# Reading a nanobody's interface with an acyl carrier protein

The starting design is a nanobody (VHH) modeled against an acyl carrier protein from Bacteroidota.

Target: MEIKEFIEKFAEIFDETDASTLTPETKFREIDEWSSISALGVIALADEEFDVELSGSELRQVNTIQELYNLISSK

Starting nanobody: QVQLVESGGGLVQAGGSLRLSCAASGSISSYVTMGWYRQAPGKQRELVAVIILGFIKRYADSVEGRSTISSDNAKNTVYLQLSSLKPEDTAVYYCNAKAPADLESLRLVGYWGQGTQVTVSS

The two are predicted to dock like this:
């Protein structure tokens, strides 16, 4: 999967945030809509879309959408 | 104790429709994901459809356009509507719910129903 497609799927975690406002350099925790539930959404996305087990501790080690994409892709 | 009970399976002719139901023992709003998987004889269990965070809907390519997942929070039930059924849709369909194991790791743990058989004849 290319990062552009990843960004589109990532944005679906949010109700109000559109993929067009996001770039690989976006710090995902700084998205206005980001909440404690968003982390669960990211973990669920990794599990259901990529068949990847992502932990909360792994998620805390990355900050940008590019870093998140790289982490999930390396697993 | 999480309990998931599937119903609505059965024998149907190709081109037909079925609605599967999954009744949960607790509030379905408390799960990160709820959805449906299926397993045909000799094959691995595969995703059919899932609701993430109560609103994000995902479908396997093999059923996209022919399936609809929905929920009724008042009845603590998730539904899968299958239409234009094909013999290759024959499988046991399992309800699945996932929640974090603990608040620190947030690792998702899955709970499974017993399954309901769907058989599509040609």

Residues are numbered sequentially along each chain, without an antibody numbering scheme. All structures here are computed, and every verdict on binding is a prediction drawn from a modeled interface, with nothing measured.

The nanobody sits against a largely helical surface. In CDR1, V32 touches the target's L40. In CDR2, L53 rests on the target's I37 and G41, I56 lies against E12 and I13, and R58 forms salt bridges with E12 and E49. In CDR3, K98 pairs with the target's D47 and E48, while P100, L106 and L108 cover L40, I43 and A44 between them.

Each variant is built on the best design so far, called the template, and compared with it. Swaps always refer to nanobody residues.

## L108G

What happens when this CDR3 leucine becomes glycine?

Prediction: The variant underperforms the template in silico by a wide margin. L108 lies against the target's I43 and A44, and with glycine the model cannot place the nanobody reliably. Losing the side chain probably uncovers that nonpolar patch and loosens the loop.

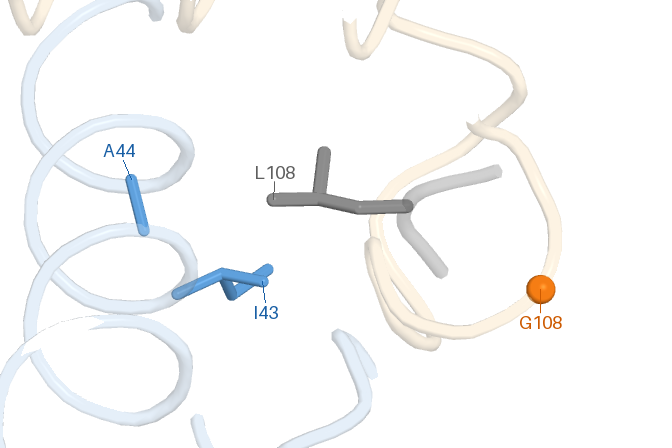
L108G, laid onto the earlier design's pose, is shown by the target's I43 and A44, with the old side chain gray, the new residue orange and target residues blue. Dashes in these pictures mark polar contacts in a single prediction; the text goes by what most predictions agree on, which may be fewer bonds.

## L103M/L106M

How do methionines compare with these CDR3 leucines?

Prediction: In silico, the pair greatly outperforms the starting design. L103 has no lasting contact, whereas M103 reaches the target's L40. M106 keeps the leucine's contacts with L40 and I43 and adds A39 and G56. The nanobody's E104 also gains a salt bridge to the target's R60.

Methionine's long, flexible side chain may follow this surface more closely, though the swaps share the credit. Both enter the template.

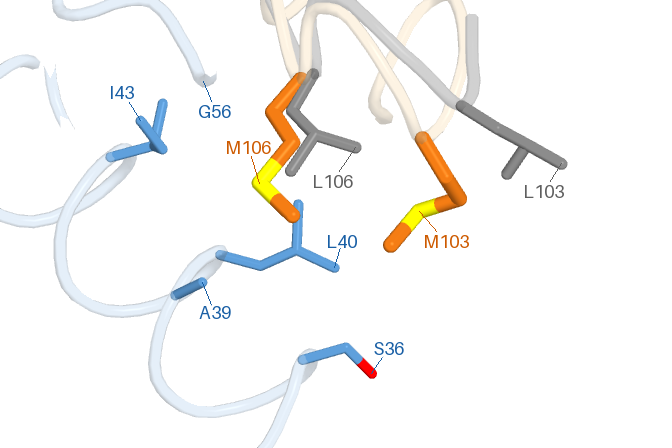
L103M and L106M appear with the target's S36, A39, L40, I43 and G56.

## L108I

What does leucine's isomer do at position 108?

Prediction: It falls far short, underperforming in silico. I108 still touches the target's I43 but loses A44. Isoleucine branches closer to the backbone, so this site appears to need leucine's shape as well as its hydrophobicity.

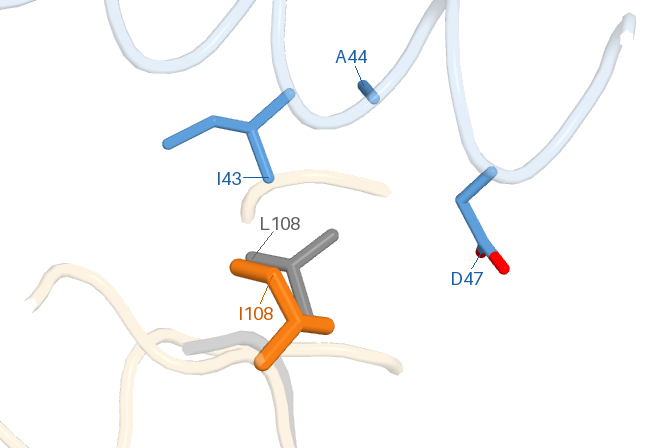
L108I is drawn beside the target's I43, A44 and D47.

## F55H/R107I

What comes of histidine in CDR2 together with isoleucine in CDR3?

Prediction: This variant outperforms the template in silico. F55 only grazes the target's E12 and I13, and H55 does likewise while also brushing D15. I107 keeps the arginine's contact with the target's E53 and adds S55.

A polar ring may suit the acidic edge, and isoleucine may fit snugly against the target's loop, but their contributions cannot be separated. Both are carried forward.

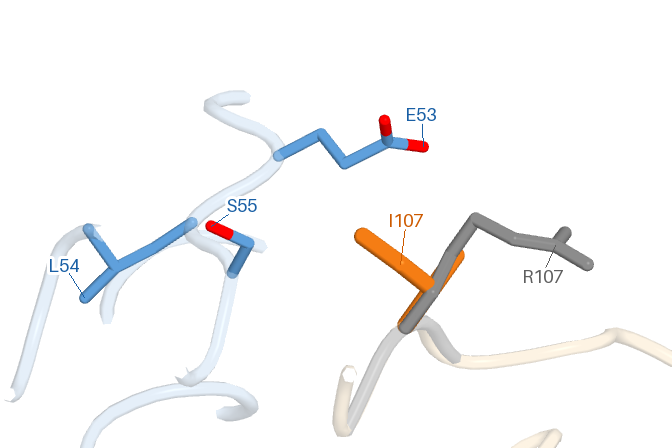
R107I is shown with the target's E53, L54 and S55.

## L53S/S105H

How does the design respond to serine in CDR2 and histidine in CDR3?

Prediction: It underperforms heavily in silico. In the template, L53 covers the target's I37 and G41, and S105 forms a backbone-to-backbone hydrogen bond with the target's G56. The variant has no dependable pose. Serine may be too small and polar for the first site, or histidine too bulky for the second.

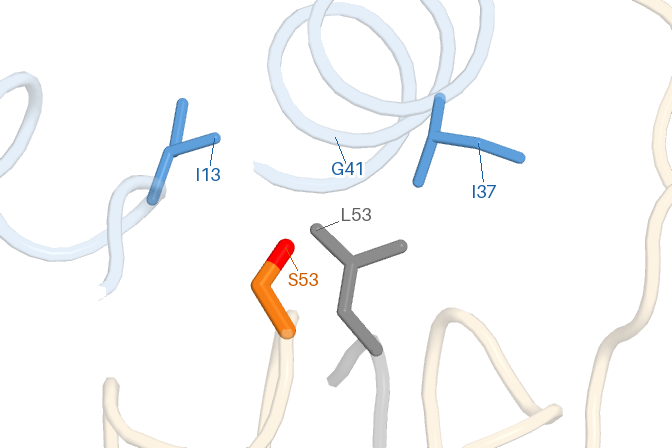
L53S appears near the target's I13, I37 and G41.

## V32L/L53V

What if CDR1 gains a carbon and CDR2 loses one?

Prediction: The combination strongly underperforms in silico. L32 adds the target's A44 to the existing L40 contact, but the nanobody's L108 gives up A44 and meets D47. V53 loses the target's I37 and only skims G41. Valine may be too short there, and L32 may crowd L108.

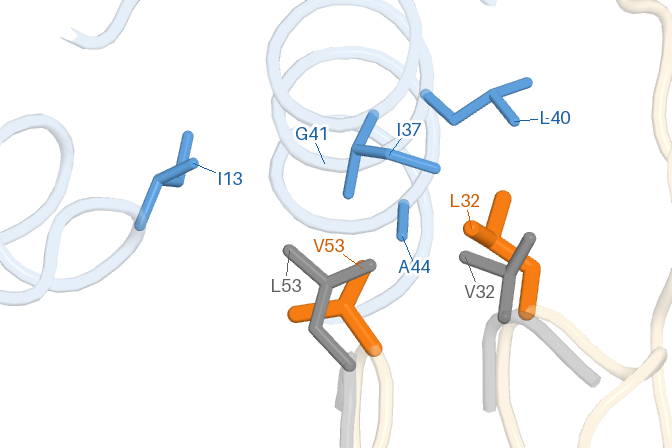
V32L and L53V are drawn with the target's I13, I37, L40, G41 and A44.

## I56E

What does glutamate do at this CDR2 position?

Prediction: In silico, it underperforms by a large margin. I56 lies against the target's E12 and I13. E56 loses I13 and brings its negative charge close to that of E12, so repulsion and lost nonpolar contact are the likely causes.

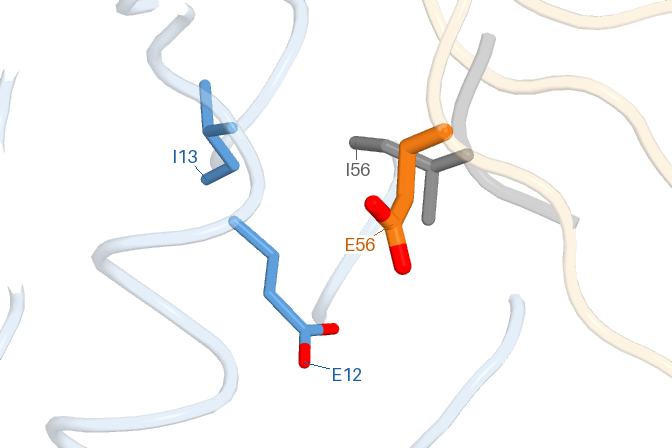
I56E is shown beside the target's E12 and I13.

## L53F/I56Y

How do aromatic rings fare in CDR2?

Prediction: The variant roughly matches the template in silico. F53 retains the target's I37 and G41 and adds L40. Y56 leaves the target's I13 but touches E12 and L45, with a backbone hydrogen bond to E12 and another hydrogen bond to E49.

Meanwhile, the nanobody's R58 loses its salt bridges to E12 and E49. Gains and losses may cancel, and the template is unchanged.

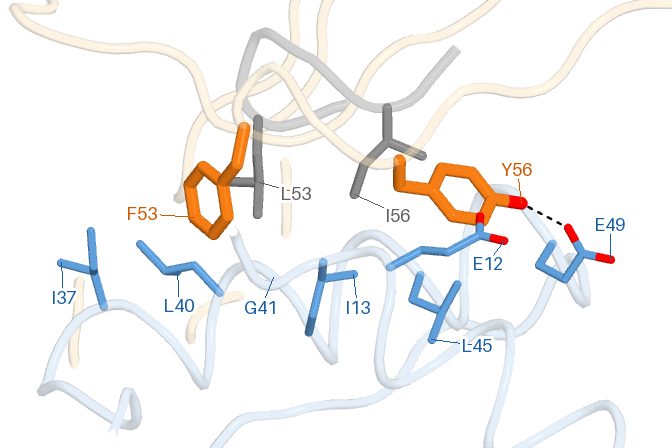
L53F and I56Y appear among the target's E12, I13, I37, L40, G41, L45 and E49.

## H55F/M103L

What follows when these positions return to their starting residues?

Prediction: The variant underperforms in silico. F55 loses histidine's faint contact with the target's D15, and L103 no longer reaches the target's L40. At least one of H55 and M103 therefore seems useful, though this variant cannot say which.

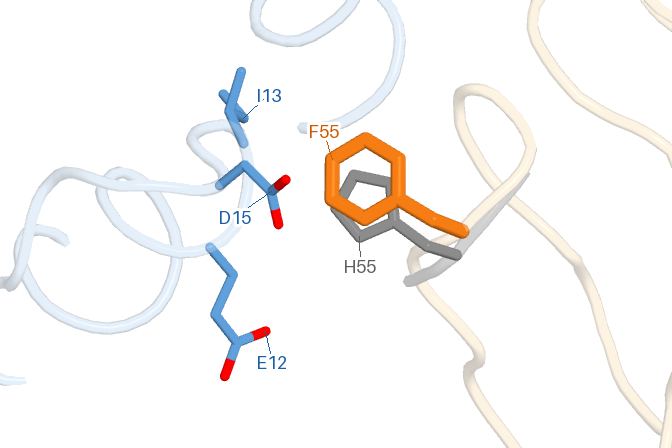
H55F is drawn with the target's E12, I13 and D15.

## I56P/E104R

How does proline in CDR2 combine with a charge reversal in CDR3?

Prediction: Together they underperform severely in silico. P56 loses isoleucine's hold on the target's E12 and I13. E104 has a salt bridge and a backbone hydrogen bond with the target's R60, which the like-charged R104 hardly reaches.

The nanobody's R58 also loses its salt bridge to E12, and S105 its bond to G56. Either swap could be responsible, since proline constrains the backbone and arginines tend to repel each other.

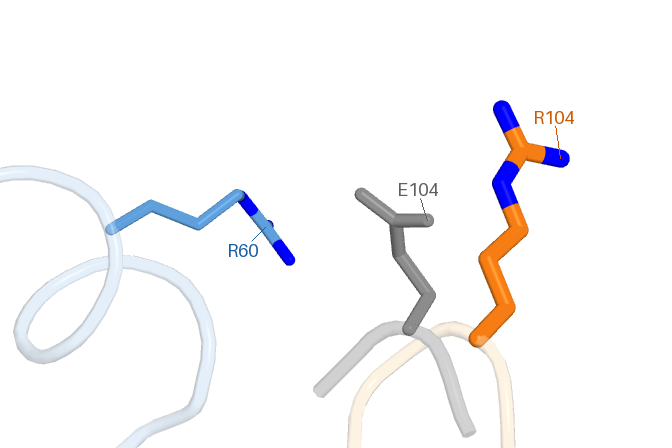
E104R is shown with the target's R60.

## I56V

What difference does one methyl group make at position 56?

Prediction: Very little, as the variant is about level with the template in silico. V56 keeps the target's E12 and loses I13, while the nanobody's H55 bonds to the I13 backbone and I52 meets A44, perhaps compensating. The E104 salt bridge to the target's R60 disappears too, suggesting that it is dispensable. The template keeps I56.

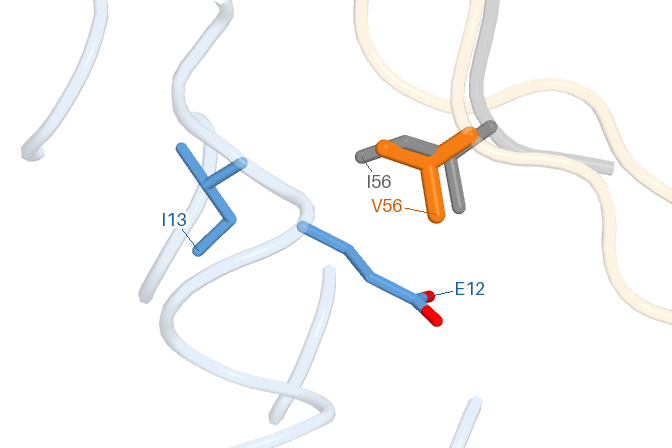
I56V appears beside the target's E12 and I13.

## L53F/M106S

What results from phenylalanine in CDR2 with serine in CDR3?

Prediction: The design underperforms sharply in silico. The model finds no reliable placement, where L53 had covered the target's I37 and G41, and M106 its A39, L40, I43 and G56. Since F53 is tolerated alongside Y56, suspicion falls mainly on S106, a small polar residue at a broad nonpolar site.

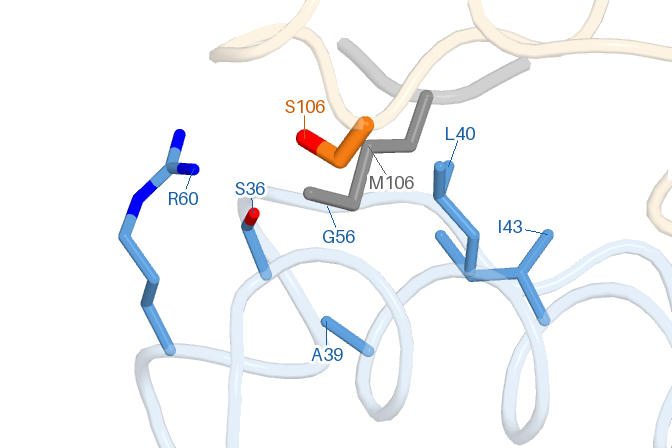
M106S is drawn with the target's S36, A39, L40, I43, G56 and R60.

## K57T/S105T

What do threonines do at these CDR2 and CDR3 positions?

Prediction: In silico, the variant performs about as well as the template. Neither lysine nor threonine at 57 holds a contact, and T105 preserves serine's backbone hydrogen bond to the target's G56. E104 again loses its salt bridge to the target's R60 without evident cost. Neither swap is kept.

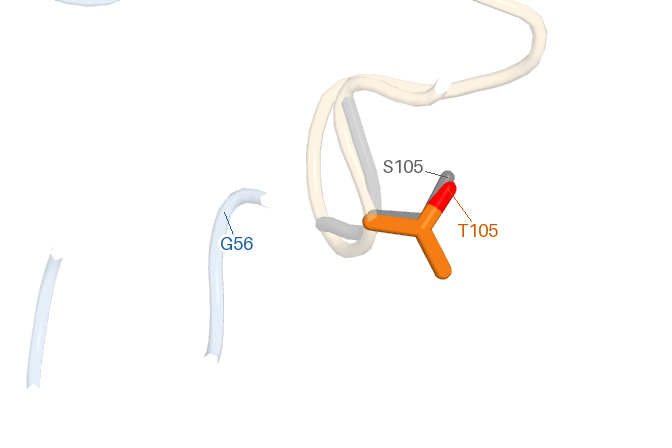
S105T is shown next to the target's G56.

## M106N

How does an amide compare with methionine in CDR3?

Prediction: Asparagine underperforms markedly in silico. N106 still touches the target's L40, I43 and G56, but loses A39. Burying a polar amide against hydrocarbon is probably costly, so similar contacts need not mean a similar fit.

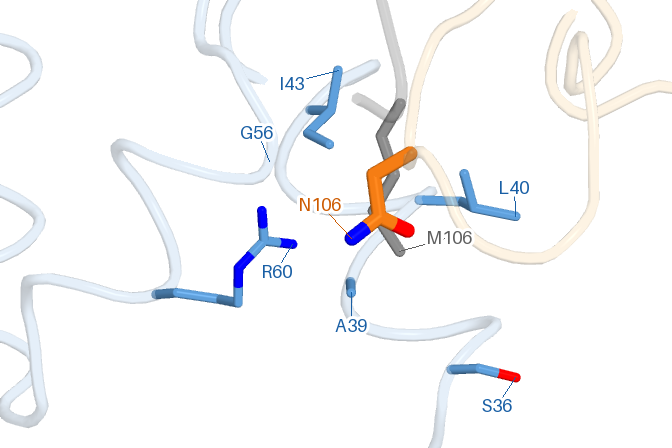
M106N appears with the target's S36, A39, L40, I43, G56 and R60.

## K98F/I107L

What happens with phenylalanine and leucine at these CDR3 positions?

Prediction: The result is a large drop, with the variant underperforming in silico. F98 cannot replace lysine's salt bridges to the target's D47 and E48, and L107 loses isoleucine's contacts with E53 and S55. The S105 bond to the target's G56 also goes. Removing a positive charge from beside acidic residues is a plausible cause, but it is not isolated here.

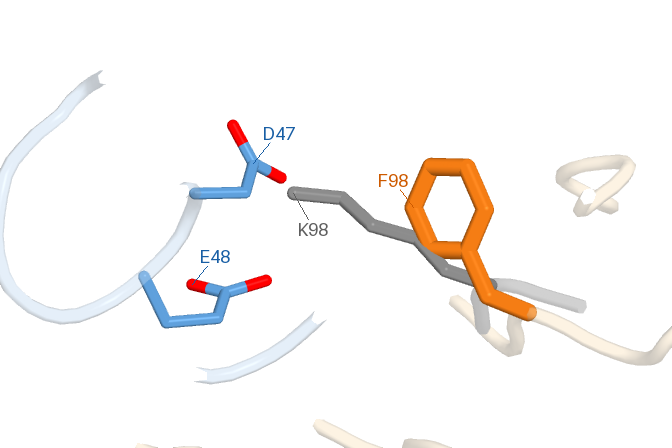
K98F is drawn beside the target's D47 and E48.

## I56V/I107S

How does valine at 56 fare with serine at 107?

Prediction: This pairing substantially underperforms in silico. V56 again keeps only the target's E12. S107 leaves E53 and S55 and merely brushes L40, while the nanobody's M106 loses L40 and L108 loses I43. Because I56V alone is neutral, I107S is the likely cause, perhaps by unsettling its neighbors in CDR3.

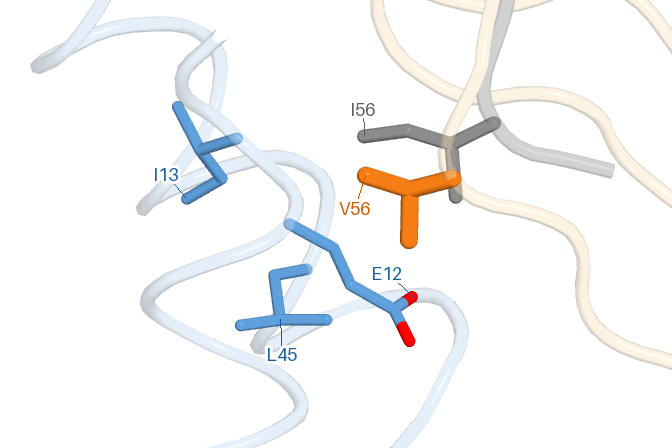
I56V is shown with the target's E12, I13 and L45.

## S105G

What is the effect of glycine at this CDR3 position?

Prediction: It underperforms the template in silico, and by a lot. The backbone hydrogen bond to the target's G56 fades to a glancing contact, and the nanobody's L108 loses the target's I43. Serine and threonine may hold the backbone in a shape that flexible glycine does not maintain.

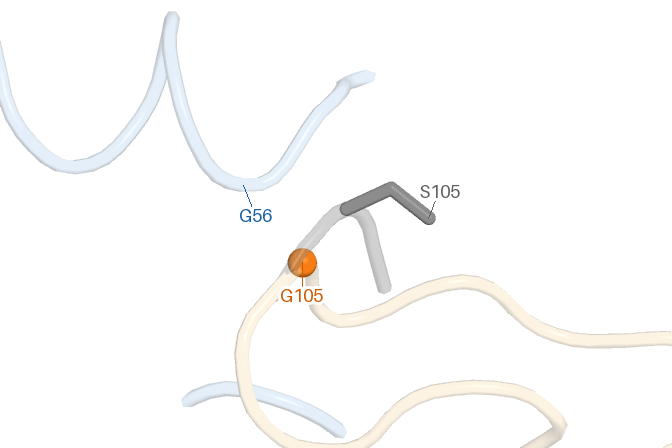
S105G appears beside the target's G56.

## I28V

What does shortening this CDR1 isoleucine do?

Prediction: The variant outperforms the template in silico. Neither residue makes a lasting contact with the target. The nanobody's L108 gains the target's D47, but the contacts do not really explain the improvement. V28 is kept.

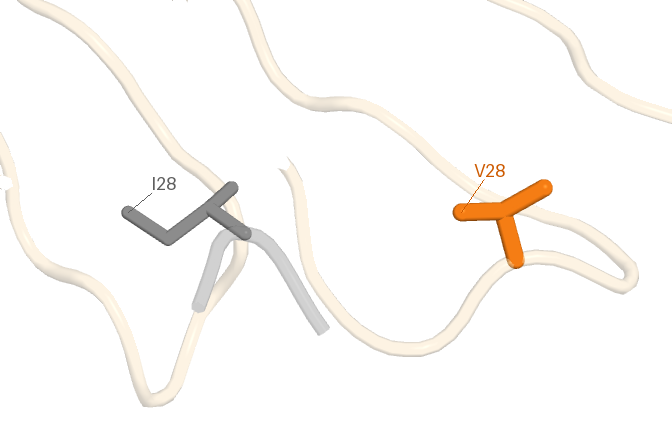
I28V is shown with the old binder laid onto the new pose and no target residue close enough to draw.

## The resulting design

The best design overall carries I28V/F55H/L103M/L106M/R107I. It far outperforms the starting nanobody in silico, and its predicted interface is confident.

Final nanobody: QVQLVESGGGLVQAGGSLRLSCAASGSVSSYVTMGWYRQAPGKQRELVAVIILGHIKRYADSVEGRSTISSDNAKNTVYLQLSSLKPEDTAVYYCNAKAPADMESMILVGYWGQGTQVTVSS

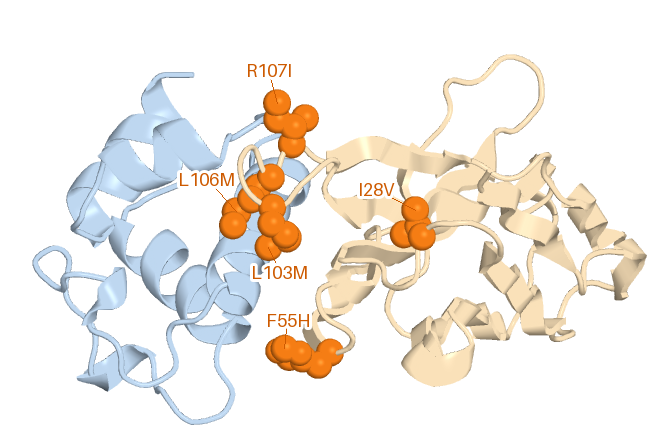
The whole final complex is shown with the target pale blue, the nanobody pale orange and the side chains that differ from the start as orange spheres.

## What this target wants

The predictions favor close-fitting nonpolar cover over the target's A39, L40 and I43, supplied by the nanobody's M103, M106 and L108 with help from V32 and P100. Position 108 is particular about leucine, and polar residues fare poorly at 106. Position 53 appears to want a large hydrophobic side chain over the target's G41, such as leucine or perhaps phenylalanine.

Around this patch, the models favor positive charge facing the target's acids: K98 toward D47 and E48, and R58 toward E12 and E49. Position 56 accepts isoleucine or valine, and tyrosine in combination with F53. Serine or threonine at 105 preserves the backbone bond to the target's G56. The best design also has V28, H55 and I107, although none holds a steady contact in its final model.

The predictions argue against glycine at 105 or 108, serine at 107, and a negative charge at 56 beside the target's E12. Small residues at 53, proline at 56, phenylalanine at 98, arginine at 104, histidine at 105, and leucine at 32 or 107 also merit caution, though each is tested only alongside another swap.